The site on RRP46, a subunit of the RNA exosome, posed a problem of mixed chemistry. Its strands, loops and helical edge placed nonpolar side chains among charged groups and backbone amides, so a binder had to cover oily surface without stranding polar atoms away from water. All structures and binding effects described here were predicted by computation, and none was measured in a laboratory.

Target sequence: MALMDAGLPLHFLFCGVTCALNPDGHLTLDPNTKQQKESRAVLTFAIESTENKVLTVFSRGTYSTTELQQSIAVAQIAAQKIFTFYRDSVRRRYSKS

Starting design, a 79-residue minibinder with three helices: SGKERLELVYAIIDLQEENAESIKSKKLRSGLKRNARHYRRMVDQAAKETDDEKQERLLQRIDDDFFLSSLEIARRANQ

Predicted starting complex, target first:
Amino acid sequence: MALMDAGLPLHFLFCGVTCALNPDGHLTLDPNTKQQKESRAVLTFAIESTENKVLTVFSRGTYSTTELQQSIAVAQIAAQKIFTFYRDSVRRRYSKS
Amino acid sequence: SGKERLELVYAIIDLQEENAESIKSKKLRSGLKRNARHYRRMVDQAAKETDDEKQERLLQRIDDDFFLSSLEIARRANQ
Repeated sequence: MALMDAGLPLHFLFCGVTCALNPDGHLTLDPNTKQQKESRAVLTFAIESTENKVLTVFSRGTYSTTELQQSIAVAQIAAQKIFTFYRDSVRRRYSKS
Repeated sequence: SGKERLELVYAIIDLQEENAESIKSKKLRSGLKRNARHYRRMVDQAAKETDDEKQERLLQRIDDDFFLSSLEIARRANQ
């Protein structure tokens, strides 16, 4: 999972969220190398901060369009947490000067 | 299967075009819509390929390029 920051000030943010889809159908957020290797599919989502929309997906492995939709929902929740963390960090810096 | 692979590639491209409609940044919205239309045409051409192995190689290249072009459009729109 990665947060992209292209400098100051930003109009919007992007983050990458990676999920591993296990053979049993379980999703693992931010999988390590072993978890990715053992998975049926690995999906990476680029999500933007203003409308929480998935801009694009990079993936490998085997999955259905239903599993794609389920993974998007999970990734959007994770992205929202990342964006909240970033916004809180910025607010703290401005309020302390 | 090849048909399932095509379905997923189209779904990812369509997702970008649909999600772009609700994006307020004009530069990002128009860039992503143009990008989705461009790559859909490439998938249409790949779908005509009768050699399954060649079709899979074309689709893999399209997937890679679509992801990278999408990120570049987003990066430029944020400048």

Every substitution was made in the binder. Each trial was built on and compared with the best design up to that point, called the reference.

## Trial 1: L15E

Binder L15, in helix 1, lay against target V54 and I72. L15E yielded a binder predicted to grip the target less firmly than the reference. The glutamate still touched I72 and hydrogen-bonded to target Q69, but left V54. The new bond probably could not repay the cost of placing a charge on a nonpolar patch.

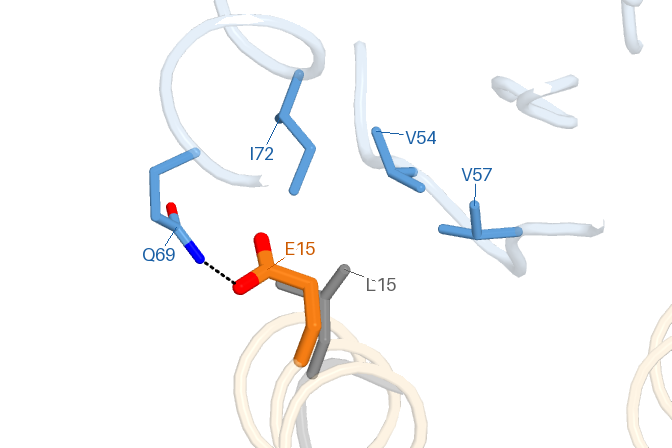
L15E near target V54, V57, Q69 and I72, with the old side chain gray, the new one orange and target residues blue. Here and below, any dashes link polar atoms that lie close in one sampled model; the text goes by what most predictions agree on, which may be fewer bonds.

## Trial 2: L8Y/K24N/F66N

Binder L8, in helix 1, rested on target Y63 and T65, while loop residue K24 grazed target E51 and helix 3 residue F66 grazed target T56. Predicted binding for L8Y/K24N/F66N showed a large loss relative to the reference. No reliable bound arrangement emerged. Tyrosine may have fitted poorly in the leucine's space, but the three effects could not be separated.

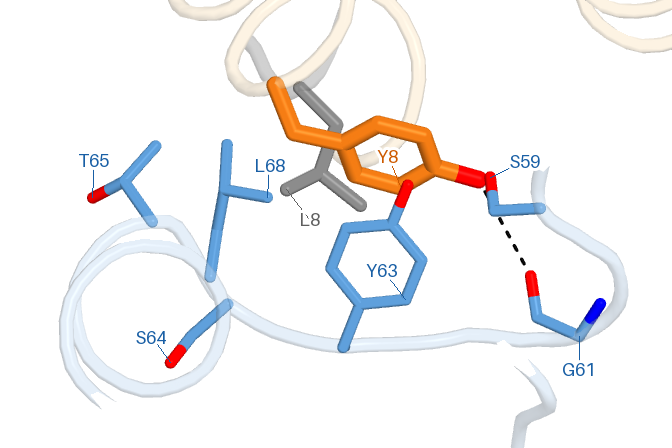
L8Y beside target Y63, S64, T65 and L68.

## Trial 3: S70Y

Binder S70, in helix 3, sat against target strand residue T56. Carrying S70Y, the binder was predicted to bind far worse than the reference, and it could not be placed with confidence. The helix probably approached the strand too closely here to admit an aromatic ring.

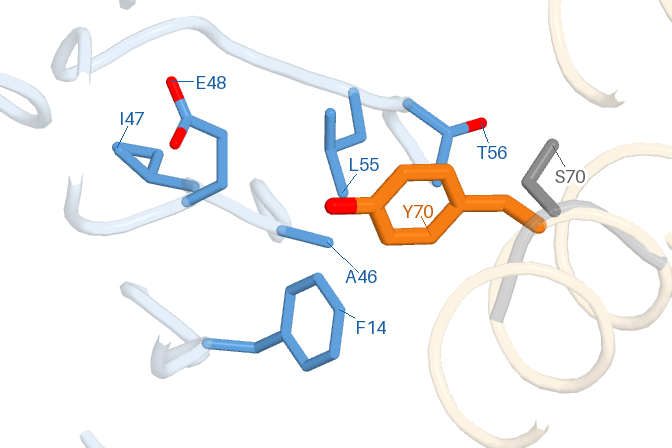
S70Y overlaid on the reference pose, near target F14, A46, E48, L55 and T56.

## Trial 4: F66H

Binder F66 made only marginal contact with target T56. F66H pushed predicted binding upward, and the variant became the reference. The histidine was equally peripheral, but binder R5 gained a hydrogen bond to the backbone of target G61. A smaller, more polar ring may have suited this edge, although the local contacts did not explain the gain.

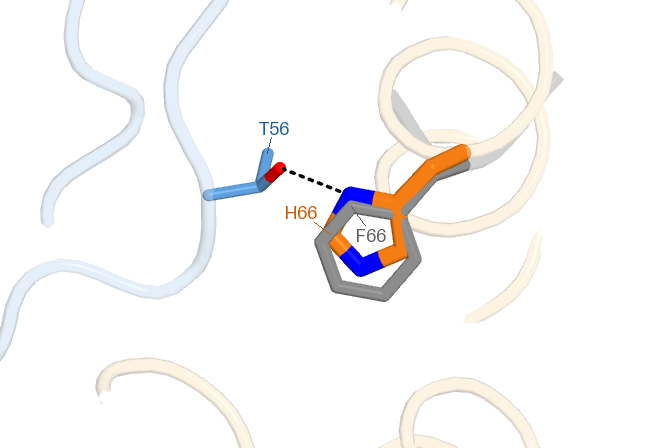
F66H beside target T56.

## Trial 5: F67V

Binder F67, in helix 3, spanned target T56, V57 and F58. Benchmarked against the reference, F67V ranked lower for predicted binding. Valine reached only F58. Binder R5 also lost its bond to target G61, and binder Q60 and D64 lost their packing and salt bridge, respectively, with target R60. The broad ring therefore seemed to seat a wider stretch of the interface.

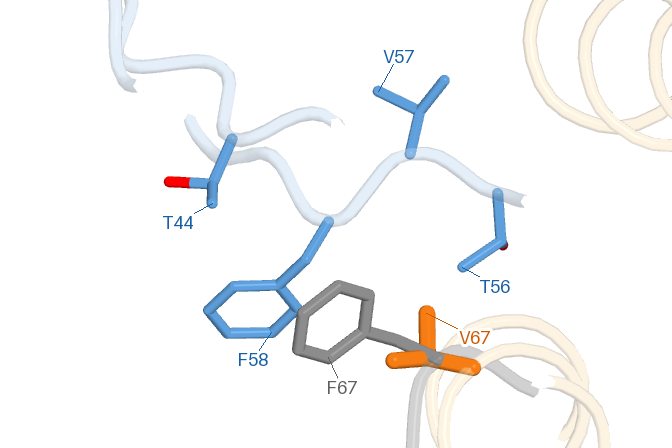
F67V near target T44, T56, V57 and F58.

## Trial 6: E7R/S22E/L28E

In helix 1, binder E7 leaned on target T65, and S22 brushed target E51 and K53. Binder L28, in helix 2, met target F12. E7R/S22E/L28E yielded a binder expected to grip far less firmly than the reference, with no dependable docked structure. A carboxylate facing F12 was one plausible cause among three simultaneous changes in charge.

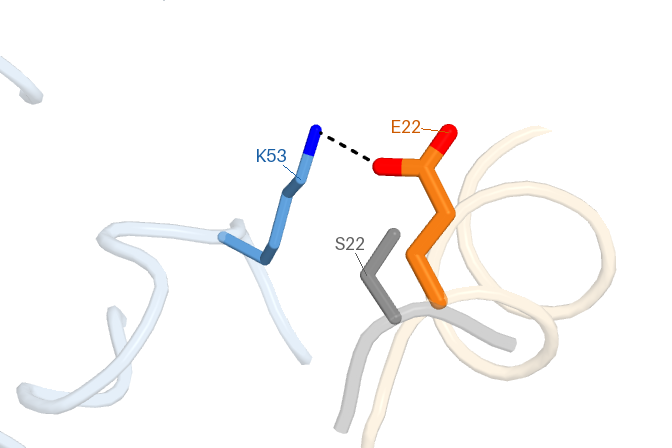
S22E beside target K53.

## Trial 7: E7K/L8Y/A74V

Binder E7 touched target T65, L8 touched target Y63, S64 and T65, and helix 3 residue A74 touched target F14. For E7K/L8Y/A74V, the computed result was a large loss of binding relative to the reference. The placement of the binder was uncertain. Added bulk at positions 8 and 74 may have caused crowding, though the charge reversal could also have contributed.

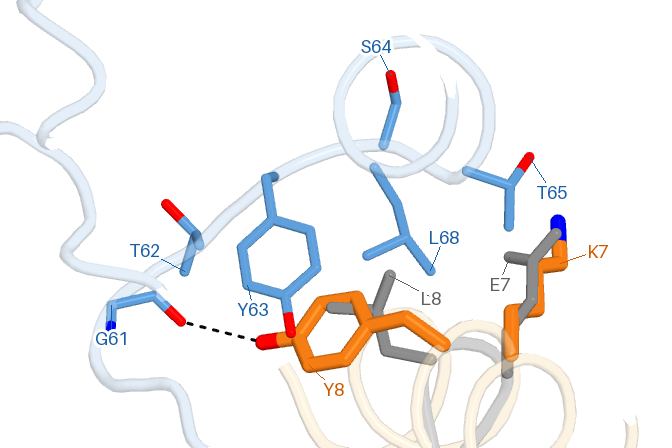
L8Y and E7K near target Y63, S64, T65 and L68.

## Trial 8: N19S

Binder N19, in helix 1, lay along target K53 and hydrogen-bonded to the backbone of target V54. Carrying N19S, the binder was predicted to bind far worse than the reference. Serine kept both interactions, so the contacts did not account for the loss. The longer asparagine amide may have met the strand with better geometry.

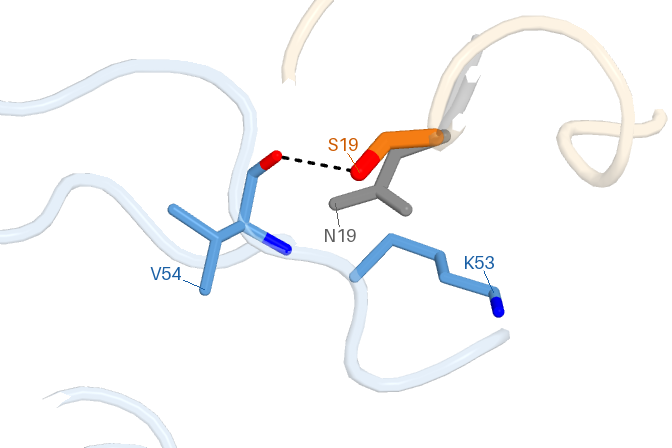
N19S beside target K53 and V54.

## Trial 9: L15F/S22Y/L28I

Binder L15 covered target V54 and I72, S22 skirted target E51 and K53, and L28 rested on target F12. L15F/S22Y/L28I drove predicted binding far below that of the reference, and no credible complex was obtained. Positions 15 and 28 remained nonpolar, which suggested that shape or the added bulk at position 22 mattered.

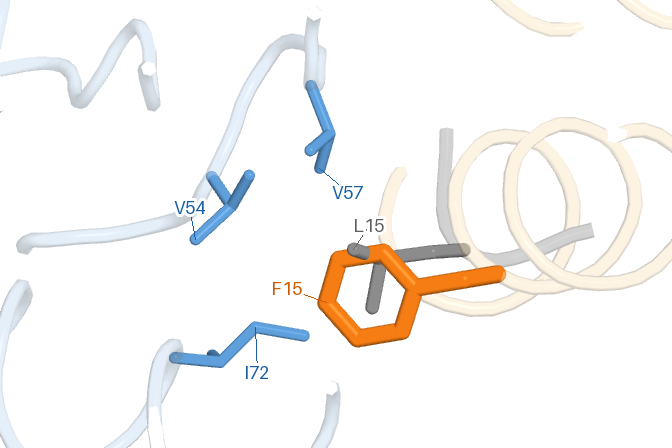
L15F near target V54, V57 and I72.

## Trial 10: Q55K

Binder Q55, in helix 3, had no persistent contact with the target. Against the reference, Q55K ranked higher for predicted binding and was carried forward. The lysine also stayed clear of the target, and binder E7 lost its contact with target T65. The contacts offered no explanation, though an effect on overall charge or helix stability was possible.

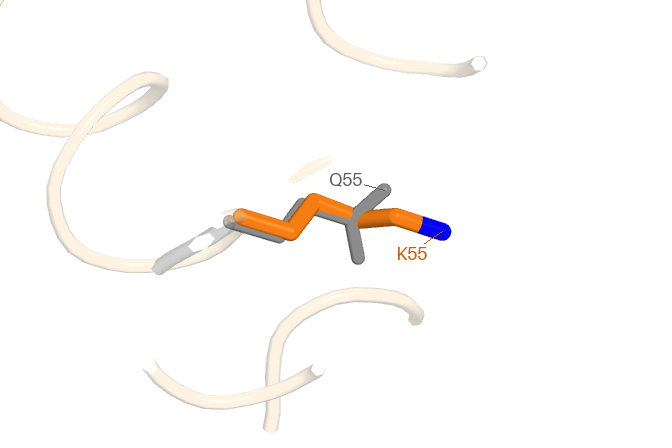
Q55K, with no target residue close enough to be drawn.

## Trial 11: L8Q

Binder L8 nestled against target Y63 and T65. L8Q yielded a binder modelled as gripping less firmly than the reference. Glutamine kept contact with Y63 and hydrogen-bonded to its backbone, but left T65, while binder Q60 lost its bond to the backbone of target S59. The leucine's nonpolar fit was apparently worth more than the added polar bond.

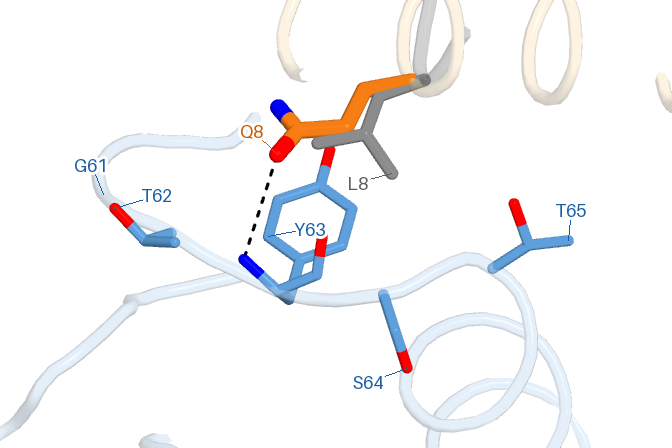
L8Q near target G61, T62, Y63, S64 and T65.

## Trial 12: Q16A/F67V/A74V

Binder Q16, in helix 1, hydrogen-bonded to the backbone of target L55. Binder F67 covered target T56, V57 and F58, and A74 met target F14. Predicted binding for Q16A/F67V/A74V fell far short of the reference, with no trustworthy pose. F67V had been unfavorable alone, and removing the Q16 amide or enlarging A74 may have deepened the loss.

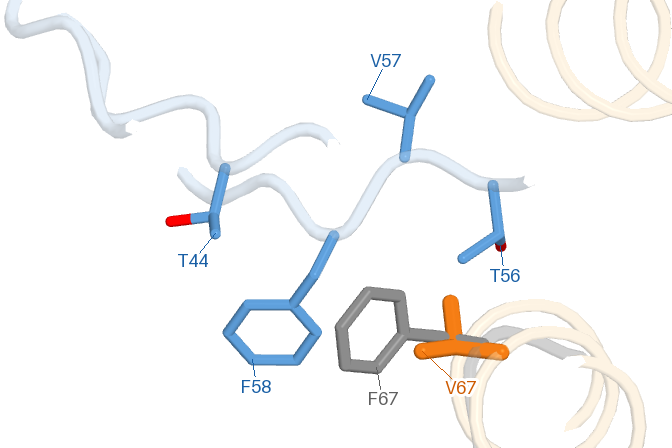
F67V beside target T44, T56, V57 and F58.

## Trial 13: L8N/N19M/L28G

Binder L8 contacted target Y63 and T65, N19 engaged target K53 and the V54 backbone, and L28 contacted target F12. Carrying L8N/N19M/L28G, the binder was expected to bind far worse than the reference. Its position on the target was unresolved. Removing both leucines and the asparagine's hydrogen-bonding group probably weakened several anchors at once.

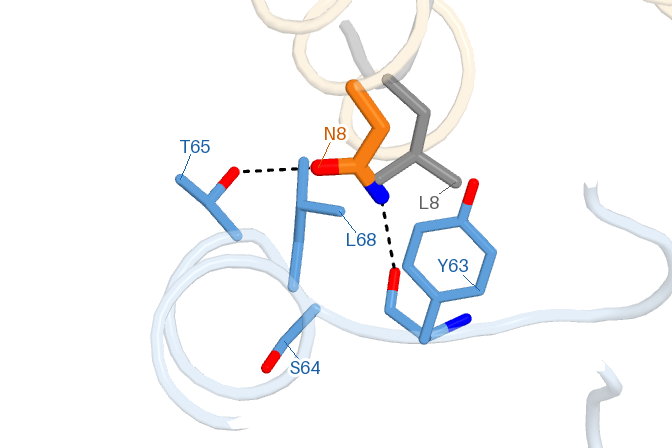
L8N near target Y63, S64, T65 and L68.

## Trial 14: S22L/I23L/S70E

Binder S22 lightly touched target E51 and K53, loop residue I23 lightly touched target L55, and S70 abutted target T56. S22L/I23L/S70E pushed predicted binding sharply downward from the reference, leaving no convincing bound model. As with S70Y, a larger side chain at position 70 may have lacked room, but it was not tested in isolation here.

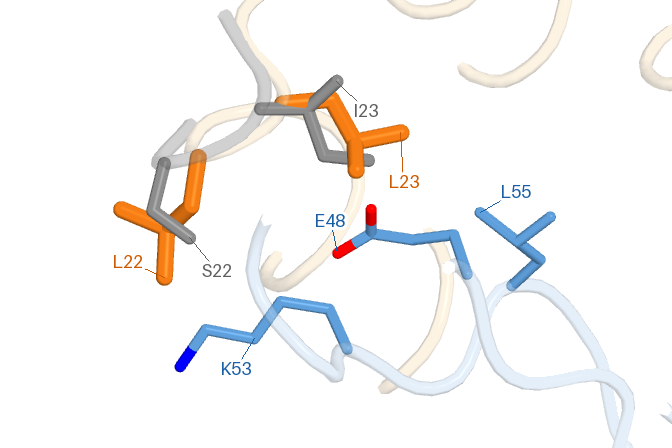
I23L and S22L near target E48, K53 and L55.

## Trial 15: A11I

Binder A11, in helix 1, lay at the fringe of target T65 and L68. Benchmarked against the reference, A11I ranked far lower for predicted binding. The isoleucine did pack against T65, so the added contact did not explain the result. Its branched side chain may have crowded the meeting of the two helices.

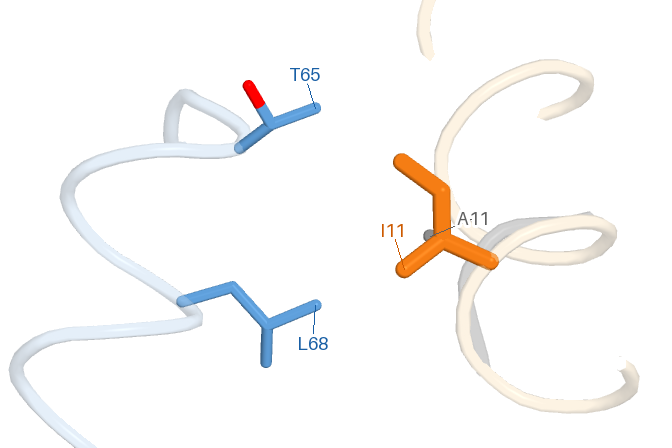
A11I beside target T65 and L68.

## Trial 16: R5D/I23V/Q60E

Binder R5, in helix 1, bonded to the backbone of target G61, and I23 grazed target L55. Binder Q60, in helix 3, bonded to the backbone of target S59 and lay against target R60. R5D/I23V/Q60E yielded a binder predicted to grip less firmly than the reference.

D5 made no lasting contact, V23 met target E48, and E60 traded the S59 bond for a salt bridge with R60. Binder S22, S25 and L28 gained packing on target K53, F12 and L55, respectively. The lost backbone bonds may have outweighed these additions.

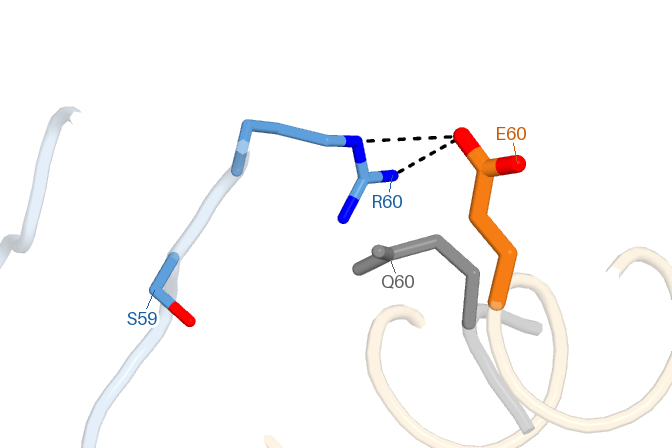
Q60E beside target S59 and R60.

## Trial 17: S25N

Binder S25, in a loop, made no regular contact with the target. For S25N, the computed binding result was approximate parity with the reference, which was retained. Asparagine only brushed target H11 and F12, probably too lightly for this exchange of polar side chains to matter.

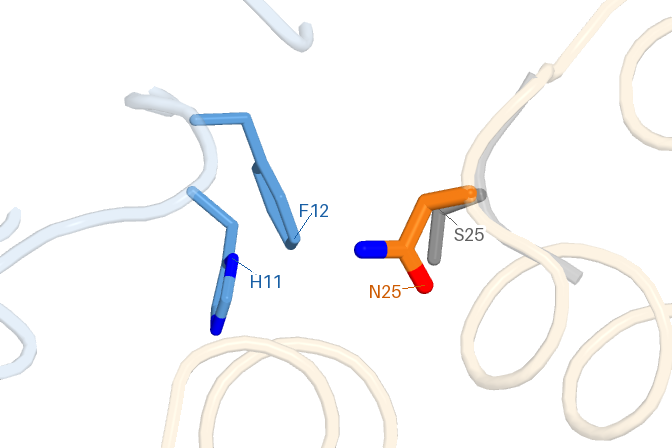
S25N near target H11 and F12.

## Trial 18: E4Q/T50P/D63N

Binder E4, in helix 1, and T50, in a loop, had no stable target contacts, while helix 3 residue D63 skimmed target V57 and S59. Carrying E4Q/T50P/D63N, the binder was predicted to bind better than the reference and replaced it.

Q4 and N63 hydrogen-bonded to the backbones of target Y63 and V57, respectively, and binder H66 gained a bond to target T56. P50 remained out of contact. Unlike carboxylates, amides can donate hydrogen bonds to backbone carbonyls, which may explain the gain, although no substitution could be credited individually.

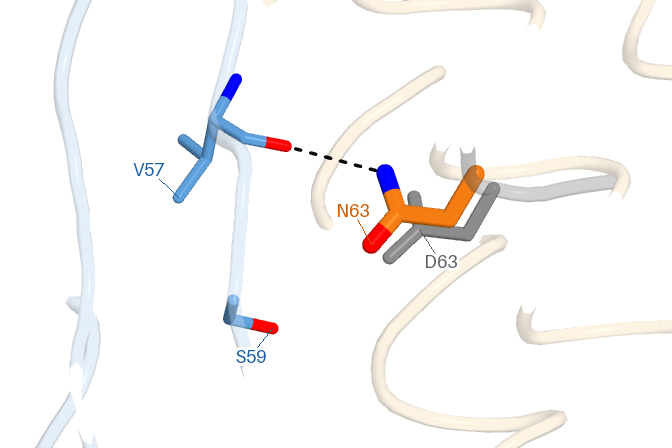
D63N beside target V57 and S59.

## Trial 19: L8I/F67M/Q79H

Binder L8 lay across target Y63, S64 and T65, F67 across target T56, V57 and F58, and terminal Q79 just reached target H11. L8I/F67M/Q79H moved predicted binding far below that of the reference. I8 retained only Y63, M67 lost V57, and H79 made no consistent contact. The nonpolar replacements probably matched the surface less closely, though their separate effects were unknown.

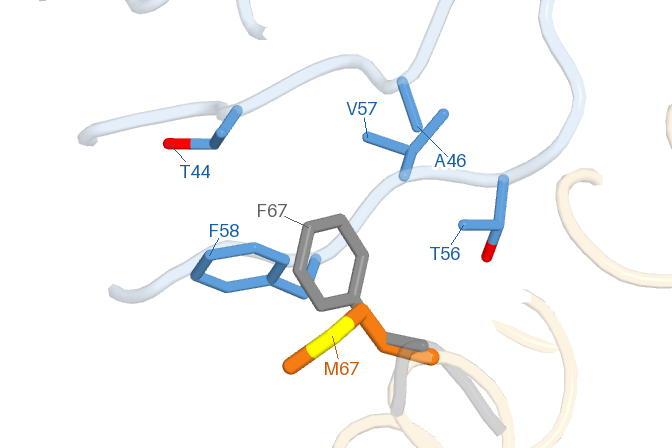
F67M near target T44, A46, T56, V57 and F58.

## Final design and site preferences

The best design came from trial 18 and carried E4Q/T50P/Q55K/D63N/F66H. It ranked far above the starting design for predicted binding, and its interface was modelled with confidence.

Final sequence: SGKQRLELVYAIIDLQEENAESIKSKKLRSGLKRNARHYRRMVDQAAKEPDDEKKERLLQRINDDHFLSSLEIARRANQ

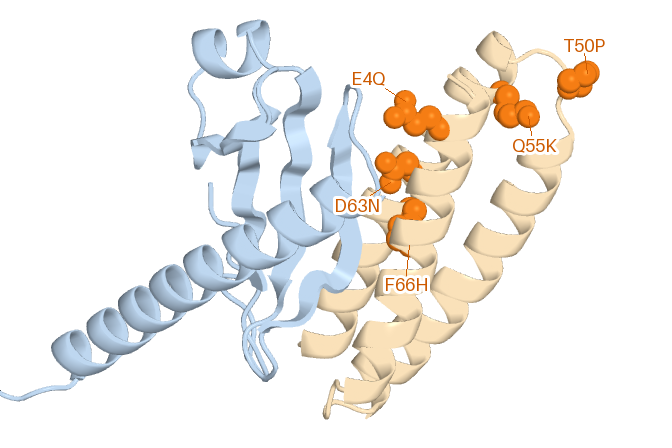
The whole final complex, with the target pale blue, the binder pale orange and side chains that differ from the start shown as orange spheres.

The predictions favored closely fitted nonpolar side chains at the center: binder L8 on target Y63 to T65, L15 on V54 and I72, and F67 across T56 to F58. Binder I12 on target V57, and binder L28, A74 and A77 around target F12 and F14, extended this surface, although none was varied alone.

Around that core, the models favored side chains able to hydrogen-bond to the target backbone. Binder Q4, R5, Q16, N19, Q60 and N63 reached target Y63, G61, L55, V54, S59 and V57, respectively, and binder N78 reached H11 and F12. Binder H66 bonded to target T56, and binder D64 formed a salt bridge with target R60. Of the backbone partners, only N19 was changed alone, and serine was a poor substitute.

The predictions argued against bulk at binder positions 11 and 70, polar replacements for L8 or L15, and shortening N19 or F67. New contacts did not reliably raise predicted binding when the existing fit was disturbed. The favored designs kept the nonpolar core intact and changed its margins or positions away from the target.